Interviewer: What chemical problem does this site pose?

Designer: It mixes leucines and aromatic rings with lysines and glutamates, mostly on helices, so a binder has to cover oily surface while accommodating the charges beside it. The target is the topoisomerase DNA binding C4 zinc finger from Pilibacter termitis. All structures and binding outcomes here are computed predictions, not laboratory measurements.

Interviewer: The target sequence is: MTLLESLRYYADYLFHSQEYEKTGDIGEQHLYRELIALFGKKNIFRNLYLEKENGKTTEIDLLAIHSTGIYVFESKNYSGLIIGSTEERQWRQILGKKVYTFYNPILQNNMHIRALQGYLLEKYPNINYYSYIVFSIRCDLTEIETAQERTFVLKREFLKQNLTNILQSQEPILSEKEISTLSLFFKSKERPDETVRVQHNKNIQEALNRCPNCNGRLVVRYNKKTNQTFHGCENFPKCRYTKS

The starting design, a 93-residue minibinder, is: DESEVLDAAIELLLLHIADIARKVKDEKERQALRDAFRKSSRKLEEAKKTGDEAEMRKIIRELIKVLKPYHDKGLIDDMFYEFLNNVEEQLNQ

Predicted starting complex, target first:
């Protein structure tokens, strides 16, 4: 078996393997289908598991590679009014009378990009990274303020036009060979061993401030006796977990 | 042609060295992986300037020796380990 045949055999294994069970939501699936048309299926990678500098893993929802750089996507399948800015640690979702908080997805994608740079910066110092935060068409983003280069917060309906303009306007910085090599590596990161997946999912639940009893979202509630707010499980009274 | 394939193989091996370096807990071991990464990167850039395919094959052998012990530690999966074995076997012909 020649060196080229060995590379092709390994590539065939990686790309012919069935995708493991999808854990993302329907918004992520819609995003994936749109990206196939723009980048080609072989240049898109889903649910990549990367090591951070602290030794913990991070998961990238969707990554696309192109001659112009690396495109990192975070999908949020939320509705309602979204409020936030580039620097705020928590963003808010207003859904009728309820207010939910969630980690700033710009900061989340910044962590994903830093993890990528930990692997790539020394050999590929000139890669441009494009951060895309893609919300459901049912969101209102009028209260979002962004002030970060190569960072886009938009509704899915505007994604194709925005990406088409960016891909056409940016200079190529990666050769086809570099794209092929990086794609093999990214494809190998889509299939972490089960222990890594289990620990990552546990860490995500802790980081997202999820209810440890039922995995429900934690919501801001008011305690009339103490005159203070607290975080309670959205499944109250079926789940009575609280966090101060 | 052959130089391009050798280059792609070395770049892939270097990416996996970087991956393992981020996973190991021992700082001396991590530094040794980083040193191997940088040494092989410099050798590759020199070999590319002259099209020195024999040097590129030597780099591949060196990187495989660095990588293979990590299979027993669970940091290299079975298919990538098989790839390493196939390449090593081919280069020893």
């Amino acid at each position: 078996m020649t060196l080229l045949e060995s590379l092709r055999y390994y590539a065939d294994y990686l790309f012919h393997s069935q995708e493991y069970e999808k854990t993302g939501d329907i918004g992520e699936q819609h995003l994936y289908r749109e990206l196939i048309a723009l980048f080609g299926k072989k240049n898109i990678f889903r649910n990549l598991y990367l090591e951070k500098e602290n030794g913990k893993t991070t998961e990238i929802d969707l990554l696309a590679i192109h001659s112009t750089g690396i495109y990192v996507f975070e999908s949020k399948n939320y509705s309602g009014l979204i409020i936030g800015s580039t620097e705020e640690r928590q963003w808010r979702q207003i859904l009728g009378k309820k207010v939910y908080t969630f980690y700033n997805p710009i900061l989340q994608n910044n962590m994903h990009i830093r993890a990528l740079q930990g692997y790539l910066l020394e050999k590929y110092p000139n890669i441009n990274y494009y951060s895309y935060i893609v919300f459901s068409i049912r969101c209102d983003l009028t209260e979002i303020e962004t002030a970060q280069e190569r960072t886009f917060v938009l509704k899915r309906e505007f994604l194709k036009q925005n990406l088409t303009n960016i891909l056409q306007s940016q200079e190529p910085i990666l050769s086809e060979k570099e794209i092929s090599t990086l794609s093999l590596f990214f494809k190998s990161k889509e299939r972490p061993d089960e222990t890594v997946r289990v620990q990552h999912n546990k860490n995500i639940q802790e980081a997202l401030n999820r209810c440890p009893n039922c995995n429900g979202r934690l919501v801001v509630r008011y305690n009339k006796k103490t005159n203070q707010t607290f975080h309670g499980c959205e499944n109250f009274p079926k789940c009575r977990y609280t966090k101060s | 042609d052959e130089s391009e394939v050798l280059d792609a193989a070395i770049e892939l091996l270097l990416l996996h060295i970087a991956d393992i370096a981020r996973k190991v807990k021992d700082e001396k071991e991590r530094q040794a992986l980083r040193d191997a990464f940088r040494k092989s990167s410099r050798k590759l850039e020199e070999a590319k300037k002259t099209g020195d395919e024999a040097e590129m094959r030597k780099i591949i052998r060196e990187l495989i020796k660095v990588l293979k012990p990590y299979h027993d530690k669970g940091l290299i999966d079975d298919m990538f380990y098989e790839f390493l074995n196939n390449v090593e076997e081919q280069l020893n012909q």

What happens with the binder replacements E45L and F83H?

Designer: The variant is far less likely to bind, by the model, and has no reliable placement. In the starting design, E45 on helix 2 forms a salt bridge with target K123, and F83 on helix 4 rests against target S6, L7 and Y10. Leucine removes the charge and histidine makes the ring more polar, so either could be responsible.

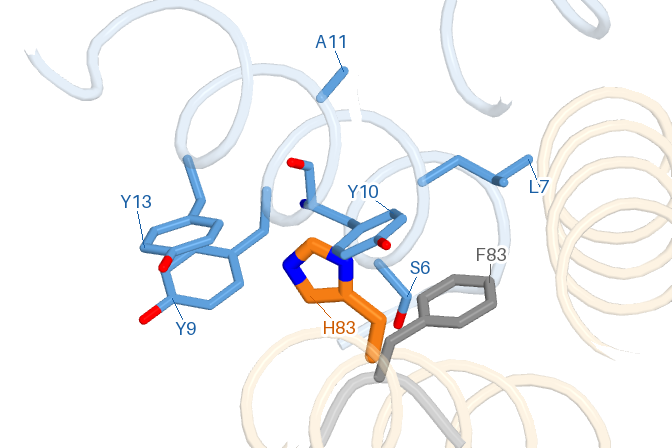
F83H is overlaid on the earlier pose near target S6, L7 and Y10, with the old side chain gray, the new one orange and target residues blue. These views use one predicted model apiece and draw its polar contacts as dashes; the discussion ignores those that don't recur across predictions.

Interviewer: What about E11I with V87A?

Designer: By the model, binding is much less likely than for the start. Binder E11, on helix 1, pairs with target K123 and hydrogen-bonds to Y124, which isoleucine's side chain cannot do. Alanine also shortens the helix 4 side chain that meets target L3. The variant's position is uncertain, so both explanations are inferences.

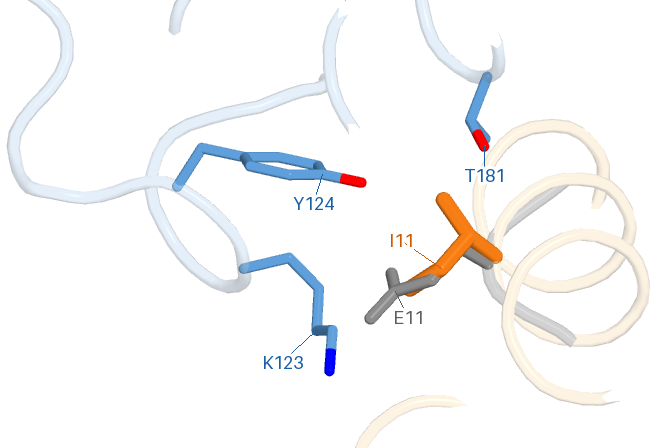
E11I is laid onto the earlier pose beside target K123, Y124 and T181.

Interviewer: And E11A with F80A?

Designer: This pair is also far less likely to bind, by the model, and no dependable complex emerges. It removes both the carboxylate facing target K123 and the helix 4 ring lying against target Y10. Their costs cannot be separated.

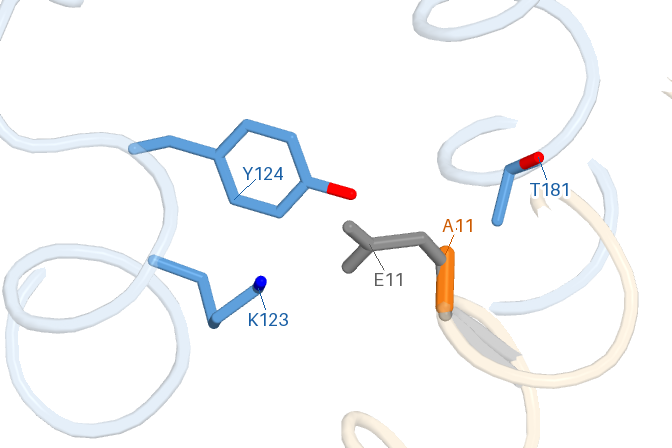
E11A is superimposed on the earlier pose near target K123, Y124 and T181.

Interviewer: How do L15I and F83M fare?

Designer: The model makes binding much less likely, so the start remains the current lead. Binder L15, on helix 1, nestles against target L182 and F185. Isoleucine branches closer to the backbone, and methionine lacks the flat ring of F83. Shape may matter as well as oiliness, though there is no trustworthy arrangement to inspect.

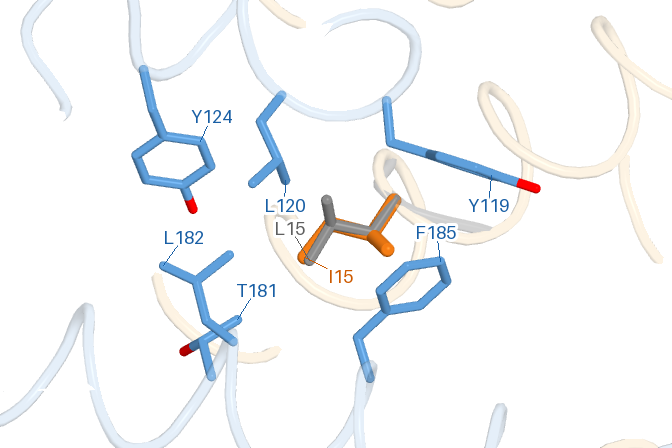
L15I is overlaid on the earlier pose among target Y119, L182 and F185.

Interviewer: What do E4D and A8I do?

Designer: They make the design far more likely to bind, by the model, and it becomes the current lead. Both sit on helix 1. D4 keeps the salt bridge that E4 makes with target K177. Where A8 only grazes target T181, I8 reaches target L7 and K177. Binder E11 also gains contact with target T181 while losing its hydrogen bond to Y124. Added nonpolar packing is a plausible cause, but neither replacement is tested alone.

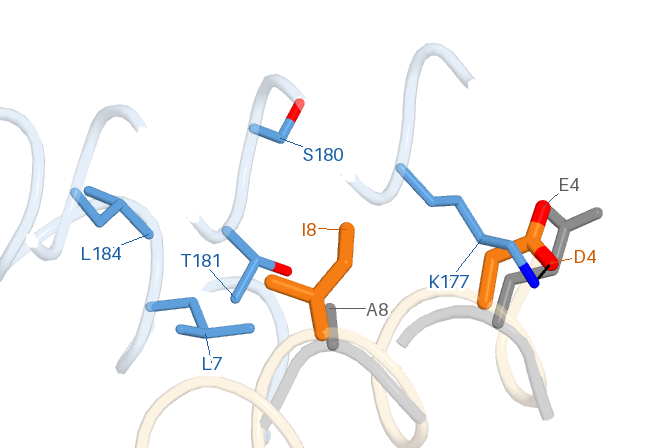
A8I and E4D appear with target L7, K177 and T181.

Interviewer: What comes of E11L with R22Y?

Designer: Binding is far less likely than for the current lead, by the model. Binder R22, on helix 1, hydrogen-bonds to the backbone of target E51, pairs with E53 and lies against G118 and Y119. The variant gives up that charge along with the one facing target K123. It cannot be placed reliably, and either loss might matter.

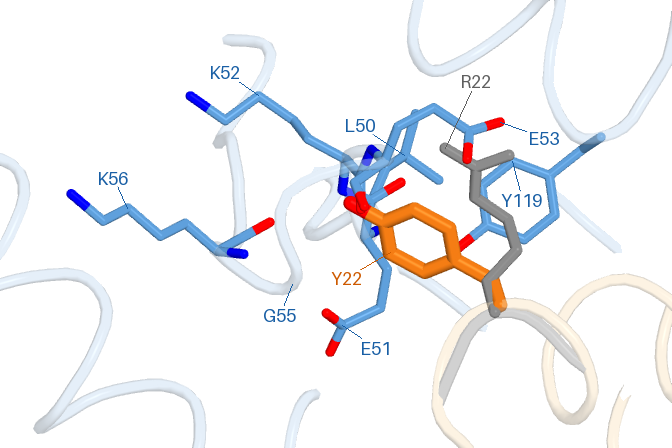
R22Y is laid onto the earlier pose near target E51, E53 and Y119.

Interviewer: And L15M with E82N?

Designer: That variant is much less likely to bind, by the model, with no settled geometry. In the current lead, L15 contacts target F185, while E82 on helix 4 just brushes target Y9. Flexible methionine may fit less well than leucine, but the lost charge could also contribute.

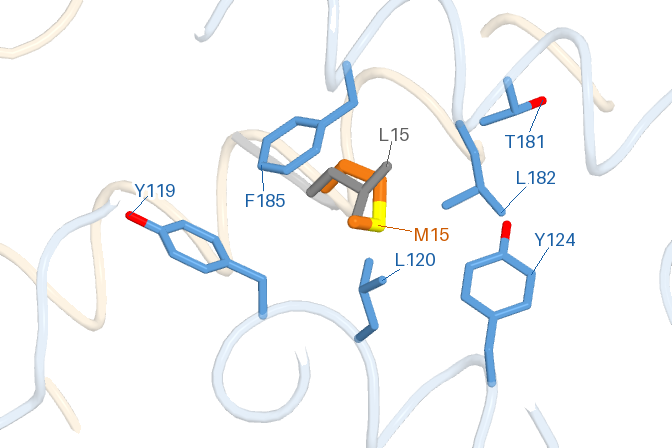
L15M is shown among target Y119, L182 and F185.

Interviewer: What about H16W and V87I?

Designer: The design is about as likely to bind as before, by the model, and neither replacement is kept. H16 on helix 1 sits against target F185, whereas the bulkier tryptophan only skims target Y10, F185 and S188. I87 meets target L3 as valine does, and binder A9 loses its contact there. The extra bulk seems to add no useful packing.

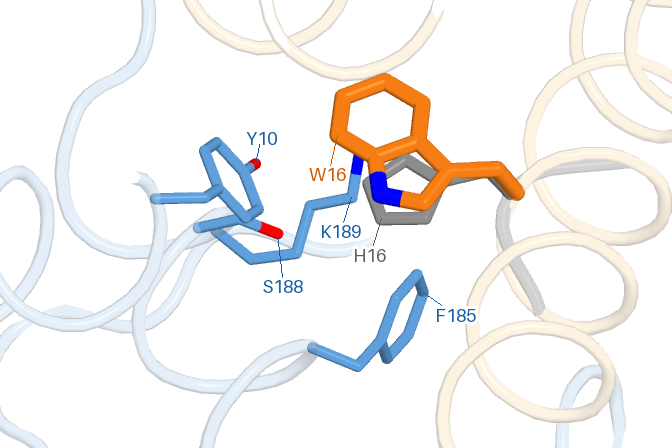
H16W appears beside target Y10, F185 and S188.

Interviewer: How does E45Q with F83V turn out?

Designer: It is far less likely to bind, by the model. Neutral Q45 loses the salt bridge to target K123 and finds no lasting partner. V83 still touches target Y10 but no longer reaches S6 or L7. Elsewhere, binder R22 loses packing against target E51, and binder N86 against target M1. The acid, the large ring or both probably matter.

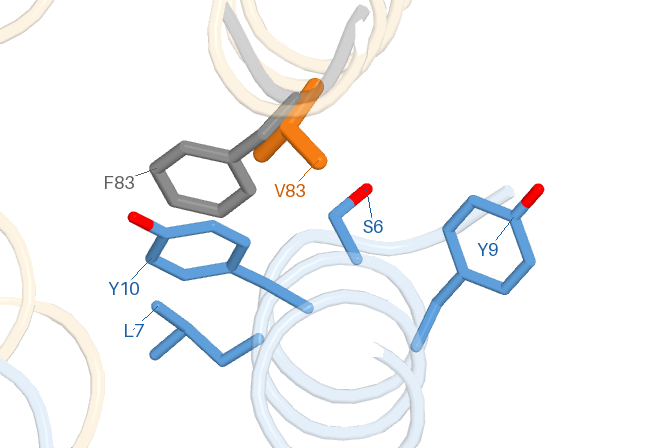
F83V is shown with target S6, L7, Y9 and Y10.

Interviewer: What happens with A9I and A18I?

Designer: Binding becomes more likely, by the model, and both helix 1 replacements join the current lead. I9 keeps alanine's contact with target L3 and adds L7. I18 settles against target Y119, which A18 scarcely reaches. Binder Q90 and L91 also gain contact with target L3, and binder R22 with target K52. The isoleucines plausibly fill space that the alanines leave open.

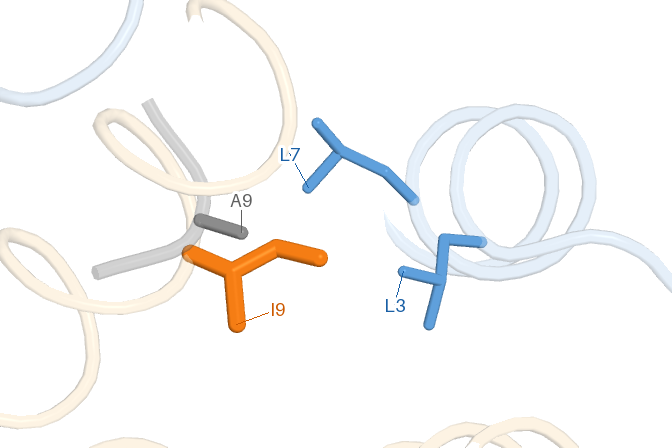
A9I appears next to target L3 and L7.

Interviewer: And E11H with Q90H?

Designer: By the model, this one is much less likely to bind, and its placement is unresolved. Binder E11 pairs with target K123 and touches T181, while Q90 on helix 4 lies against target T2 and L3. Mostly neutral histidine is probably a poor substitute for the acid. Every variant so far that removes E11 fares badly, although each carries another replacement.

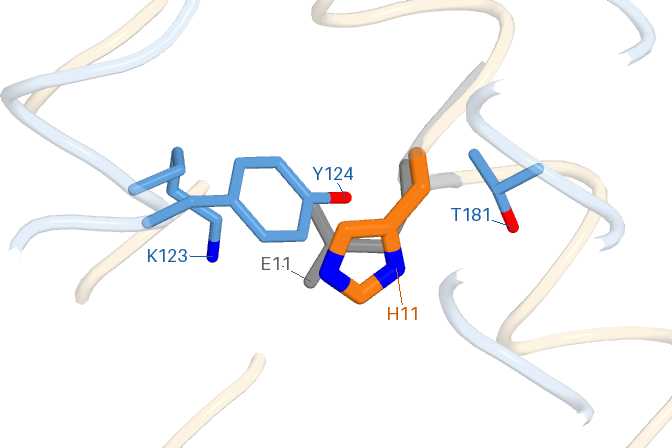
E11H is superimposed on the earlier pose near target K123, Y124 and T181.

Interviewer: What about R22Y with Q90T?

Designer: The variant is more likely to bind, by the model, and becomes the current lead. Y22 gives up arginine's salt bridge to target E53 and hydrogen bonds to E51 and G55. It spreads across target E51, K52, E53, G118 and Y119, hydrogen-bonding to the G118 backbone. T90 keeps the contacts with target T2 and L3 and adds a hydrogen bond to the M1 backbone. Binder R38 loses its packing against target E122.

The earlier result with R22Y may therefore reflect its partner E11L, although the surrounding design also differs.

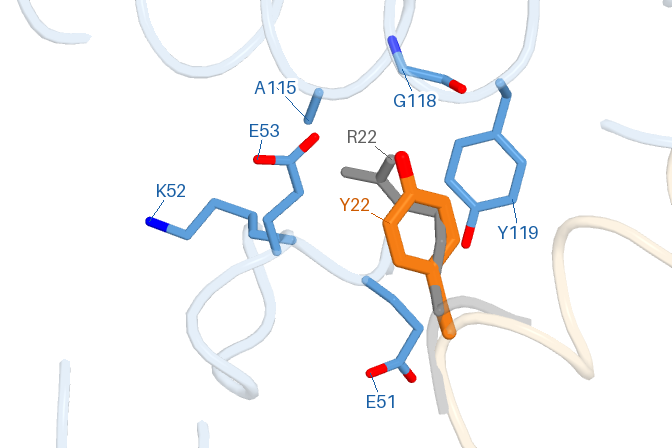
R22Y is shown with target E51, K52, E53, G118 and Y119.

Interviewer: What do L12M and D19N do?

Designer: They leave the design far less likely to bind, by the model. On helix 1, M12 retains leucine's contacts with target Y10 and L184 but loses F185. N19 still hydrogen-bonds to target Y119, but trades the K189 salt bridge for a hydrogen bond and stops packing against F185 and K189. Binder E11 also slips off target T181. Uncovering that phenylalanine and removing a charge pair are both plausible costs.

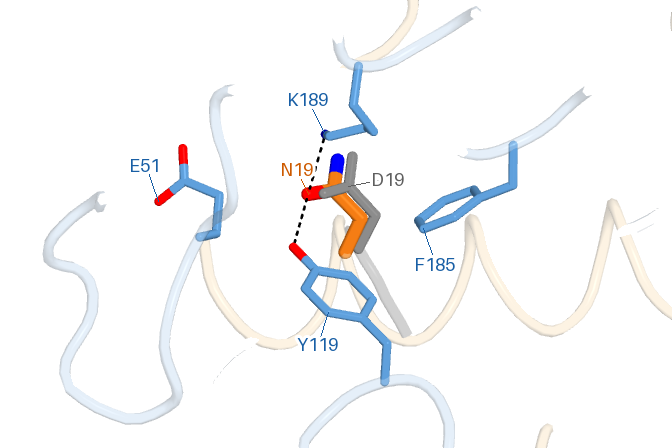
D19N appears among target Y119, F185 and K189.

Interviewer: How do I8T and Y22M fare?

Designer: Binding is less likely, by the model. The smaller, polar T8 keeps target L7 but loses K177. M22 holds much of tyrosine's footprint, without target K52 or the hydrogen bond to G118. Binder R38 regains packing against target E122, while binder E11 and S41 lose theirs against target T181 and K123, respectively. Reduced coverage may explain the decline.

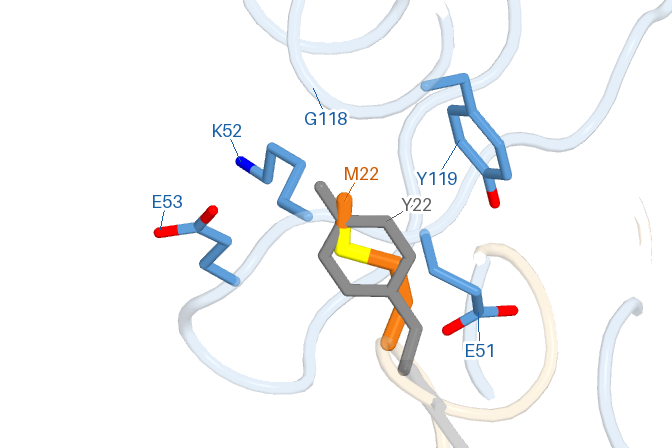
Y22M is shown beside target E51, K52, E53, G118 and Y119.

Interviewer: And Y22I with R38M?

Designer: The model finds this much less likely to bind and offers no convincing arrangement. Isoleucine lacks the ring and hydroxyl that tyrosine presents around target G118, and methionine cannot reproduce the salt bridge from R38, on helix 2, to target E122. Either loss could account for it.

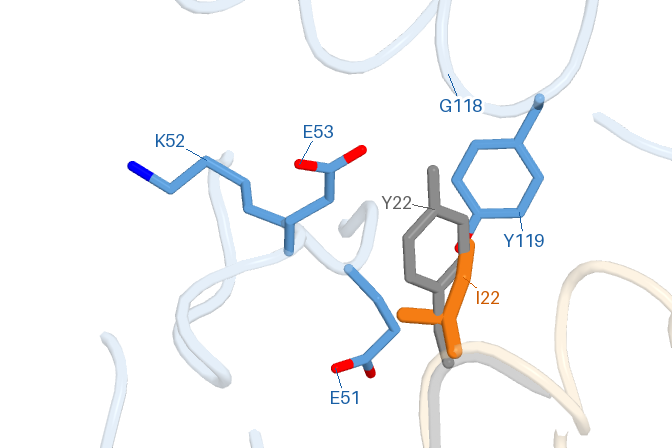
Y22I is overlaid on the earlier pose near target E51, G118 and Y119.

Interviewer: What about L12P with L91F?

Designer: It is far less likely to bind, by the model, and its position is unclear. Binder L12 sits among target Y10, L184 and F185, and L91 on helix 4 meets target L3. Proline lacks the backbone hydrogen needed within a helix and may distort helix 1, while phenylalanine could crowd its neighbours.

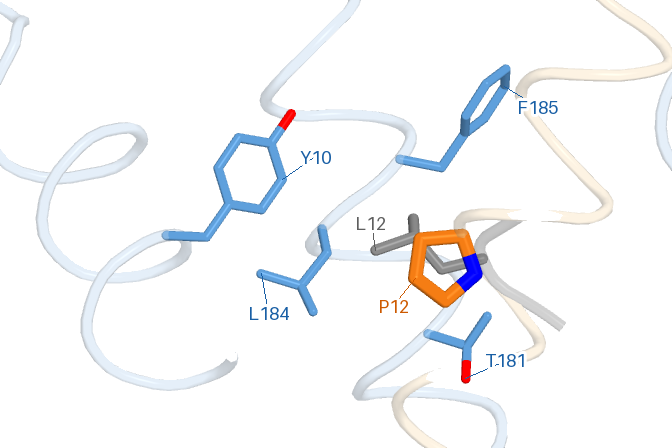
L12P is laid onto the earlier pose among target Y10, L184 and F185.

Interviewer: Which design is best overall?

Designer: The one carrying E4D, A8I, A9I, A18I, R22Y and Q90T. It is far more likely to bind than the start, by the model, and its interface is confidently predicted.

Its sequence is: DESDVLDIIIELLLLHIIDIAYKVKDEKERQALRDAFRKSSRKLEEAKKTGDEAEMRKIIRELIKVLKPYHDKGLIDDMFYEFLNNVEETLNQ

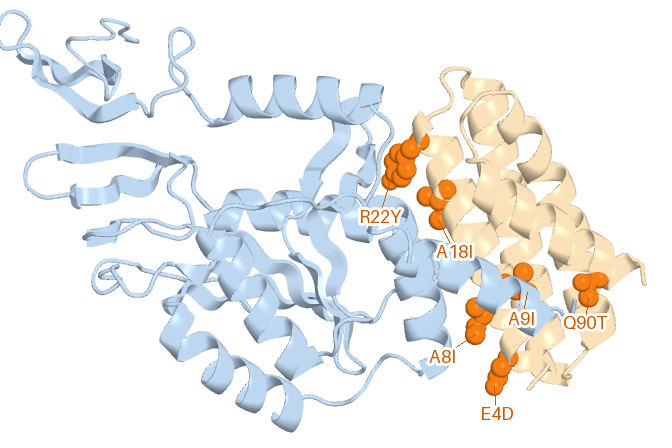
The whole final complex shows the target in pale blue and the binder in pale orange, with side chains that differ from the start as orange spheres.

Interviewer: What does this target want from a binder?

Designer: The predictions favor a well-filled nonpolar face on helix 1: isoleucines at binder positions 8 and 9 against target L7 and L3, another at 18 against target Y119, and leucines at 12 and 15 by target F185. On helix 4, they favor keeping phenylalanines at 80 and 83 against target Y10. Tyrosine at 22 and threonine at 90 combine packing with hydrogen bonds to the target backbone.

Around that face, they favor acids at binder position 4 for target K177, at 11 and 45 for K123, and at 19 for K189, plus arginine at 38 for target E122. Because the replacements come in pairs, each individual preference is an inference. Taken together, the predictions argue against neutralizing those salt bridges, shrinking the aromatic side chains, reshaping the central leucines or putting proline in helix 1.